# Fitting a minibinder to a nematode DB domain protein

The target is a protein from the nematode order Rhabditida that contains a DB domain, a domain of unknown function. The sequence used here may cover just one domain of it. The site is largely helical, with exposed leucines set among asparagines and glutamines.

Target sequence: MKACCARQTTADKECKKKFCGFNAINQNNILHFLNMCSPRNDTVRLMWDCASSKRDHVQCCKKKNVLPACMPYCQASHRTPIDYLNHLICLQNFNTIRDCFKDYLNGNPNIYGDQ

Starting minibinder, 73 residues: QSTLARVFRLAAAIGPEALRIVIIFIEMYRRARAAAAAGYDDDDDDDDDEDFDFEEDLLRIVQKLYERYQQQQ

Backbone model:
Amino acid sequence: MKACCARQTTADKECKKKFCGFNAINQNNILHFLNMCSPRNDTVRLMWDCASSKRDHVQCCKKKNVLPACMPYCQASHRTPIDYLNHLICLQNFNTIRDCFKDYLNGNPNIYGDQ
Amino acid sequence: QSTLARVFRLAAAIGPEALRIVIIFIEMYRRARAAAAAGYDDDDDDDDDEDFDFEEDLLRIVQKLYERYQQQQ
């Protein structure tokens, strides 16, 4: 994940330093992440691209019981919703979605081919 | 006037769905803290000792929801 974030030159450097990593964001600090990084360029979306590998994770998310309304965050090959205020309930599923992304990236190169 | 009192007051002004979201976030935070203390979280990262205030962050989110609610009125 860190190699992908390093290539996202338009993402906020402070946000990349602090939150780039599957273990860096958790349910303790997710609101702080959103408050800090959501207003800074396209930082949240770019970091989500790196985490998800811009792939479809719907099958993994369904298996792990992610809320149906939150599937657009799992289907990262399409544009994920940028209006997180309409999807705040989905933060309950953050760890589950992250685990799907982490499992995929452990066995695959990132969106830039780094491995 | 406490930060959480402001959170609940704003959420109540929006409606019951906003109140439910606030309660869910508080429970989510409490569970995440309990999991970190127990050490069974799959996340082995303890470098989140930085100064952040969950209640203040929650207030900022609810303030944004309230602003959106006001625009829809």

Nothing here comes from a binding experiment; every structure and every effect is a prediction.

At the start, the binder meets the target with its second and third helices, which are joined by a long acidic loop. Binder I21, F25, F54, L58, I61 and L65 cover target L31, L85, L88 and L91. Around this hydrophobic core, binder D57 hydrogen-bonds to target H32 and N35, and binder R68 pairs with target D83. In each trial, a script mutates the incumbent, the best binder so far, and the variant is compared with it.

## The helical face and its rim

Trial 1 makes I21L/D44G/D49V, and the variant scores above the starting design. On helix 2, binder I21 rests against target L88. Leucine, the same size but branched farther from the backbone, keeps that contact and also reaches target I89. Binder loop positions 44 and 49 have no stable partner before or after. Better hydrophobic coverage is a plausible explanation, but it cannot be separated from the removal of two negative charges. All three mutations are carried forward.

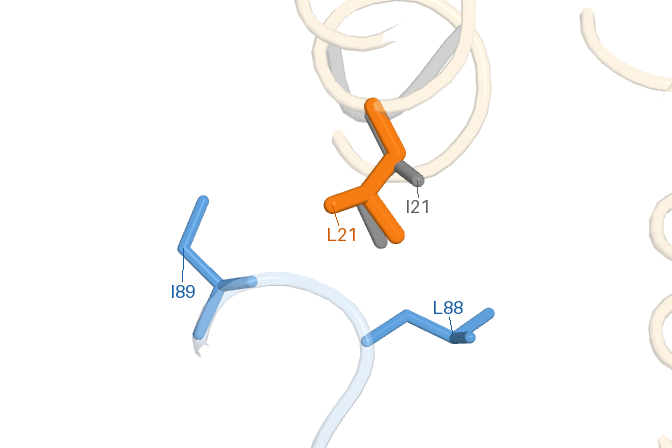
Binder I21L beside target L88 and I89, with the old side chain in gray, the new one in orange and target residues in blue. The close-ups each come from a single predicted structure, whose polar contacts are dashed; only those that persist from model to model count as bonds in the text.

Trial 2 tries L58W/R68K on helix 3, and the predicted effect is strongly negative. The tryptophan contacts target L31, as the leucine does, so its bulk brings no new partner. Binder K68 keeps arginine's hydrogen bond to target N86 but loses the salt bridge to D83 and the packing on L85. Contacts from binder I24, M28 and A32 also go, although F25 gains target Q92. Lysine may lack the necessary reach, or tryptophan may displace the helices.

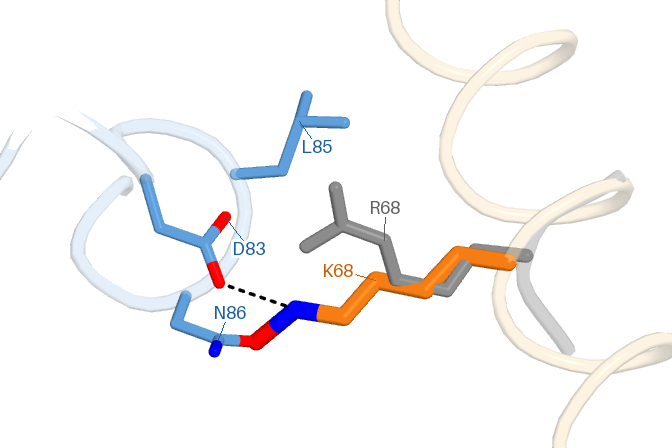
Binder R68K with target D83, L85 and N86.

Trial 3 is Y29E on helix 2, which is predicted to be about neutral. The tyrosine lies against target N28, whereas glutamate only grazes Q27 and N28. The ring's contact apparently contributes little, or the glutamate compensates in some way the contacts do not show. The incumbent keeps Y29.

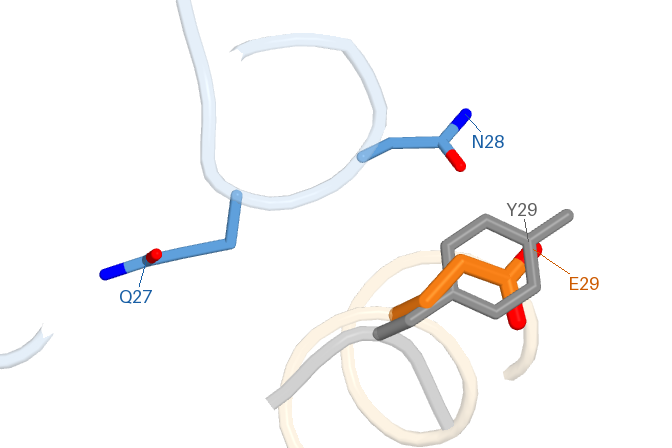
Binder Y29E with target Q27 and N28.

Trial 4 combines L21F/R33N/F52Q and is inferior by the score. Binder F21 contacts target L88 but gives up I89, and the shorter N33 scarcely reaches target N28, against which the arginine packs. In the loop, binder F52 covers target N28, N29 and H32, while glutamine finds no lasting contact. Binder M28 and A32 each lose a partner too. A broad ring probably suits this patch of amides and histidine better than a flexible polar chain, though any of the three mutations could be responsible.

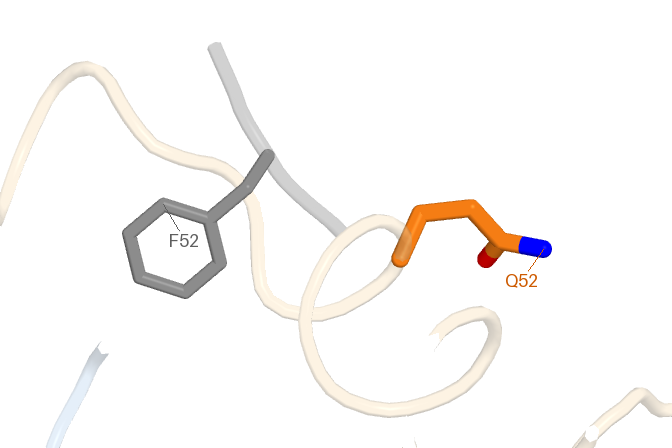
Binder F52Q, with the old binder superposed on the new pose and no target residue near enough to draw.

## The acidic loop and its flanks

Trial 5 introduces D48V in the loop and is predicted to be beneficial. The aspartate has no stable contact, and the valine only brushes target N23, A24, N26 and N29. The clearer change is next door, where binder V49 now packs against target K18 and F19 and makes a backbone hydrogen bond to N29. Replacing a charge with a small hydrophobic group seems to let this stretch settle onto the target. D48V joins the incumbent.

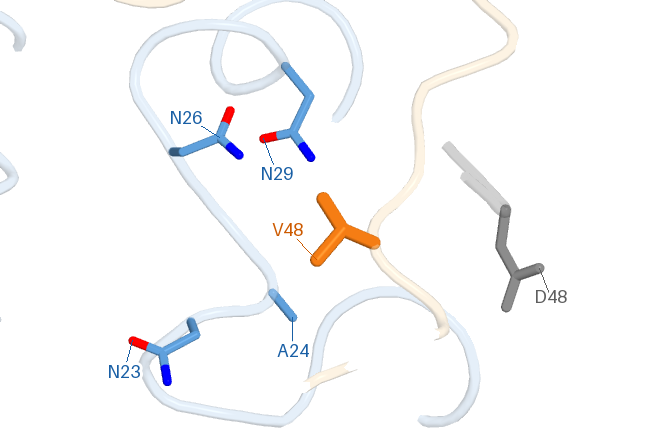
Binder D48V with target N23, A24, N26 and N29, the old binder superposed on the new pose.

Trial 6 makes A36R/D47I, and the variant scores far above the incumbent. On helix 2, binder A36 has no regular partner, but arginine is long enough to lie against target N28. Loop position 47 remains marginal, skimming target K18 as aspartate and both K18 and A24 as isoleucine. Meanwhile, the unchanged binder D46 gains a salt bridge to target K2, packing on G21 and a hydrogen bond to the backbone of N23. The gain may come from the arginine, from this anchoring of the loop, or from both. The two mutations are kept.

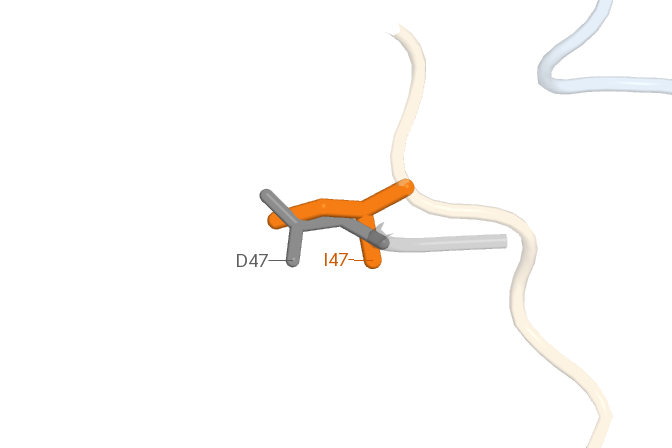
Binder D47I, with no target residue near enough to draw.

Trial 7, R36Q/F54Y, is predicted to be strongly deleterious. Glutamine retains only a slight touch on target N28. On helix 3, binder Y54 still packs against target L31, but brings a hydroxyl that may be costly to bury. Elsewhere, binder M28 trades target Q27 for Q92, and binder D46 loses its packing on target G21 and its bond to the N23 backbone. The disturbance thus reaches the loop, without pointing to either mutation alone.

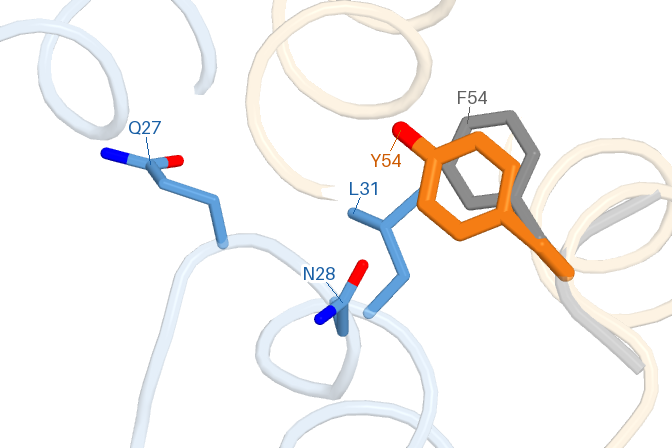
Binder F54Y with target Q27, N28 and L31.

## Helix 3 and the edge of helix 2

Trial 8 brings V48I/I61A/R68E, and the result is far inferior by the score. In the loop, binder I48 makes a firmer contact with target A24 than valine does. On helix 3, however, alanine gives up isoleucine's packing on target N35 and L88, leaving only glancing contacts. Binder E68 lies against target Y84 and loses arginine's interactions with D83, L85 and N86. Binder K64 also loses its hydrogen bond, and R36 its packing. A gap in the core and a like charge near target D83 are both credible causes.

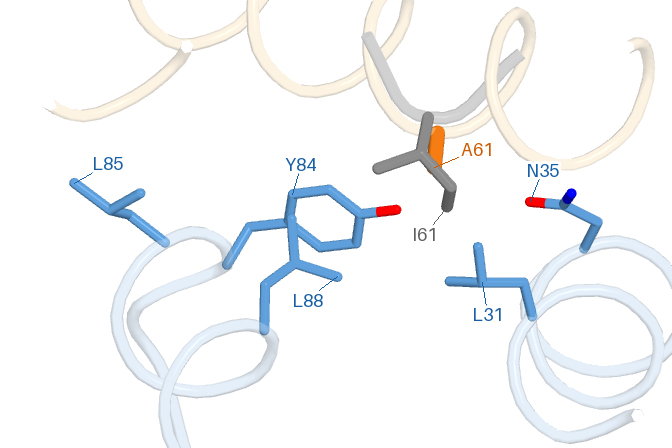
Binder I61A with target L31, N35, Y84, L85 and L88.

Trial 9 makes F54D/L65N on helix 3, with a large negative predicted effect. In the incumbent, F54 covers target L31, and L65 covers target L85 and L88. The variant cannot be placed reliably on the target, so its contacts are unknown. Presumably these small polar groups would have to shed water against leucine side chains that offer no hydrogen bonds in return.

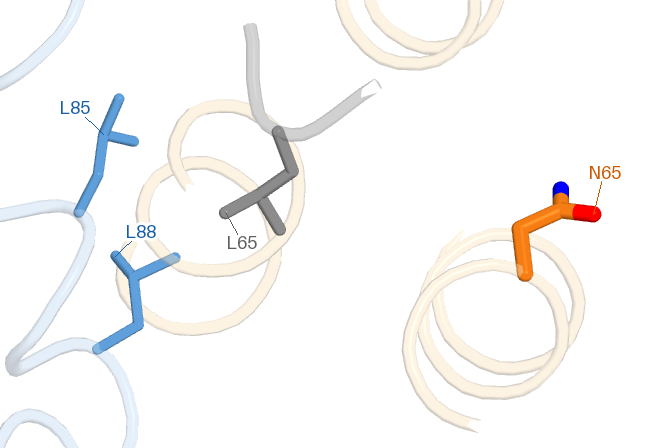
Binder L65N with target L85 and L88, the variant superposed on the earlier design's pose.

Trial 10 is R36N alone, and it scores below the incumbent. Arginine's packing against target N28 gives way to faint contacts with N26 and N28. A new hydrogen bond from binder D43 to target N23 does not make up the difference. This isolates a contribution from binder position 36, and since glutamine also fails to hold the contact, arginine's length is a likely reason.

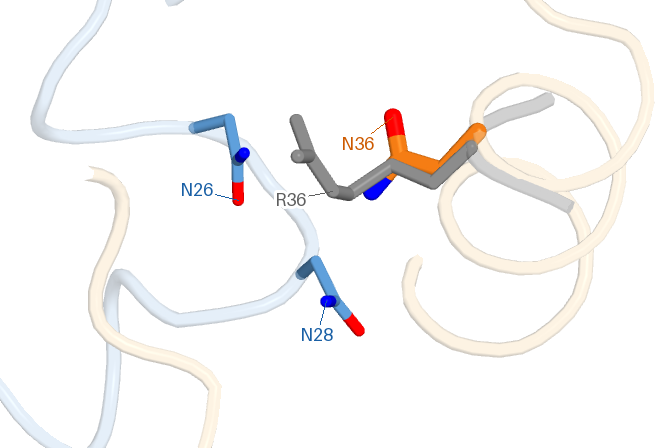
Binder R36N with target N26 and N28.

Trial 11 tries L65F, which is predicted to be deleterious. Leucine at this helix 3 position spans target L85 and L88, while phenylalanine contacts only L85. Both side chains are hydrophobic, so the difference probably lies in shape, with a branched aliphatic chain fitting between the two leucines better than a flat ring.

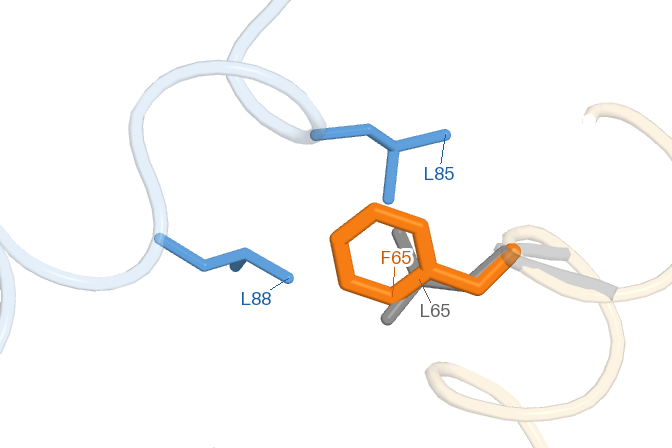
Binder L65F with target L85 and L88.

## The loop against the target backbone

Trial 12 combines I24A/D46E/E50I and scores far below the incumbent. On helix 2, alanine nearly loses the contact that isoleucine makes with target Q92. Binder D46 pairs with target K2, packs against G21, N23 and A24, and hydrogen-bonds to the backbone of F22 and N23; glutamate sustains none of this despite its identical charge. Binder position 50, previously unengaged, picks up target F19, but binder V49 loses target K18 and F19, and binder R36 loses target N28. An extra methylene may spoil the fit at 46, or the other mutations may shift the loop.

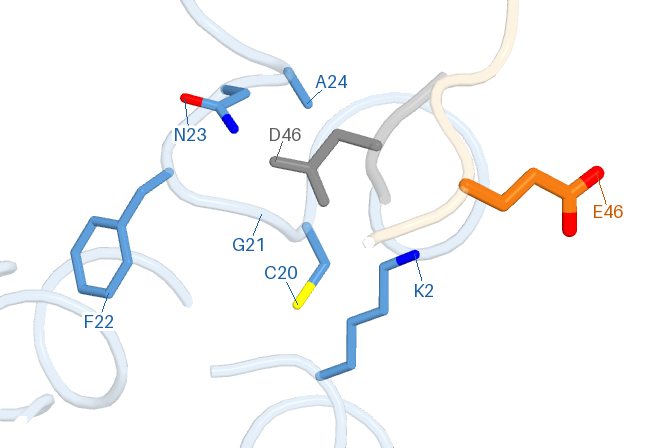
Binder D46E with target K2, C20, G21, F22, N23 and A24.

Trial 13 makes the single mutation D46W, and the predicted effect is strongly negative. Tryptophan lies against target C20, G21 and A24, but the salt bridge and the hydrogen bonds to the target backbone are gone. The natural inference is that this spot favors a compact carboxylate, which can pair with a lysine and accept bonds from backbone amides. Nonpolar surface appears to be a poor substitute.

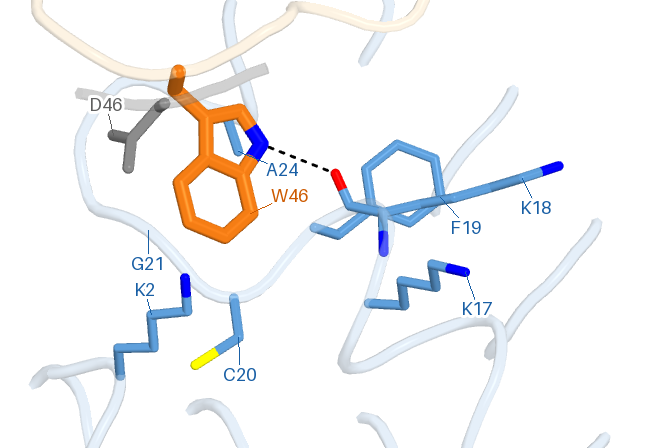
Binder D46W with target K2, K17, K18, F19, C20, G21 and A24.

## The C-terminal end and the face of helix 2

Trial 14, Q71A, scores about level with the incumbent. Near the end of helix 3, neither glutamine nor alanine has a persistent contact with the target, and both suit a helix, which fits the lack of effect. The mutation is not adopted.

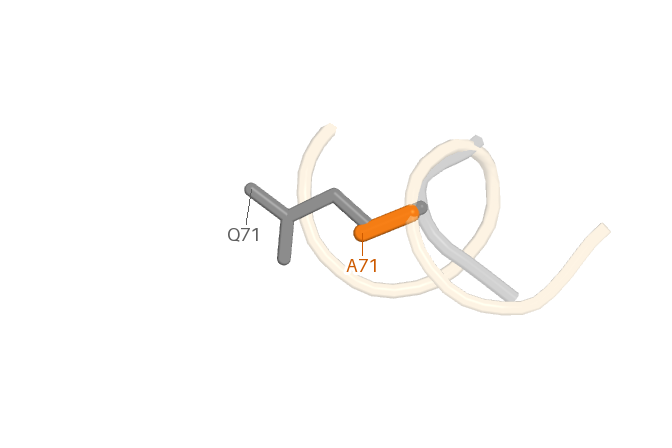
Binder Q71A, with no target residue near enough to draw.

Trial 15 introduces F25V/R68F and is predicted to be strongly deleterious. On helix 2, binder F25 bridges target L88 and L91, whereas the smaller valine reaches only L91. Phenylalanine at 68 cannot reproduce arginine's polar bonds to target D83 and N86, and does not even keep the packing on L85. Binder Y29 and A32 also lose their hold around target Q27 and N28. Both core and rim seem to suffer, in proportions this pair cannot resolve.

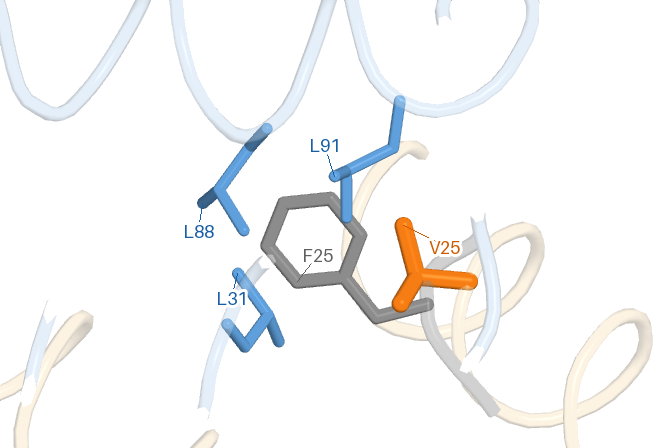
Binder F25V with target L31, L88 and L91.

Trial 16 makes L21N/R36A/E50K, and the variant is far inferior by the score. Binder N21 only skims target L88 and I89, where leucine packs against both, and binder A36 hardly reaches target N28. Loop position 50 has no stable contact with either charge. Binder I61 gains target Y84, but binder K64 loses its bond to that tyrosine and its packing on target L85, and binder D46 loses target G21. The losses at 21 and 36 agree with earlier trials, though the charge reversal may contribute as well.

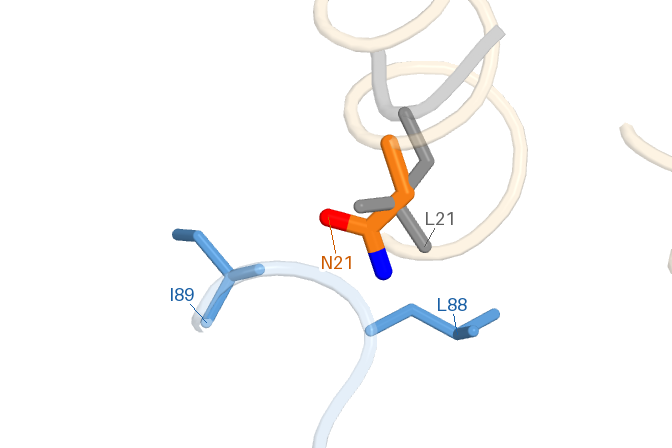
Binder L21N with target L88 and I89.

## The whole interface

The best design is the one from trial 6, which carries I21L/A36R/D44G/D47I/D48V/D49V. It scores far above the start, and its interface is predicted with confidence.

Final sequence: QSTLARVFRLAAAIGPEALRLVIIFIEMYRRARAARAAGYDDDGDDIVVEDFDFEEDLLRIVQKLYERYQQQQ

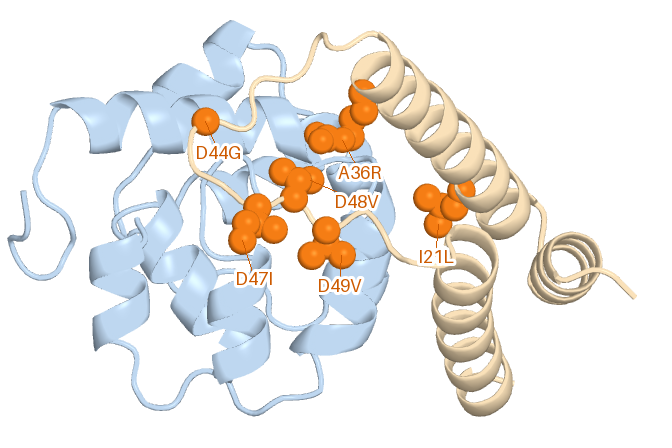
The final complex, with the target in pale blue, the binder in pale orange and the side chains that differ from the start as orange spheres.

The predictions favor a closely fitted hydrophobic face over target L31, L85, L88, I89 and L91. The binder supplies aliphatic side chains at 21, 58, 61 and 65, methionine at 28 and phenylalanines at 25 and 54. Leucine is preferred to phenylalanine at 65. Other variants that shrink, enlarge or add polarity to this face also score lower, although they all carry several mutations.

At the rim, the predictions favor binder R36 against target N28 and, on less direct evidence, binder R68 beside target D83 and binder F52 over target N28, N29 and H32. Binder D57, R60 and K64 also make contacts, but no trial mutates them. Binder positions 29 and 71 tolerate the one substitution tried at each.

In the loop, the favored arrangement is an aspartate at 46, facing target K2 and the backbone of F22 and N23, followed by branched hydrophobic residues at 47 to 49. The predictions therefore argue against stripping the loop's charges indiscriminately: the design improves as aspartates with little or no contact are replaced, and scores far lower without the one that has polar partners on the target.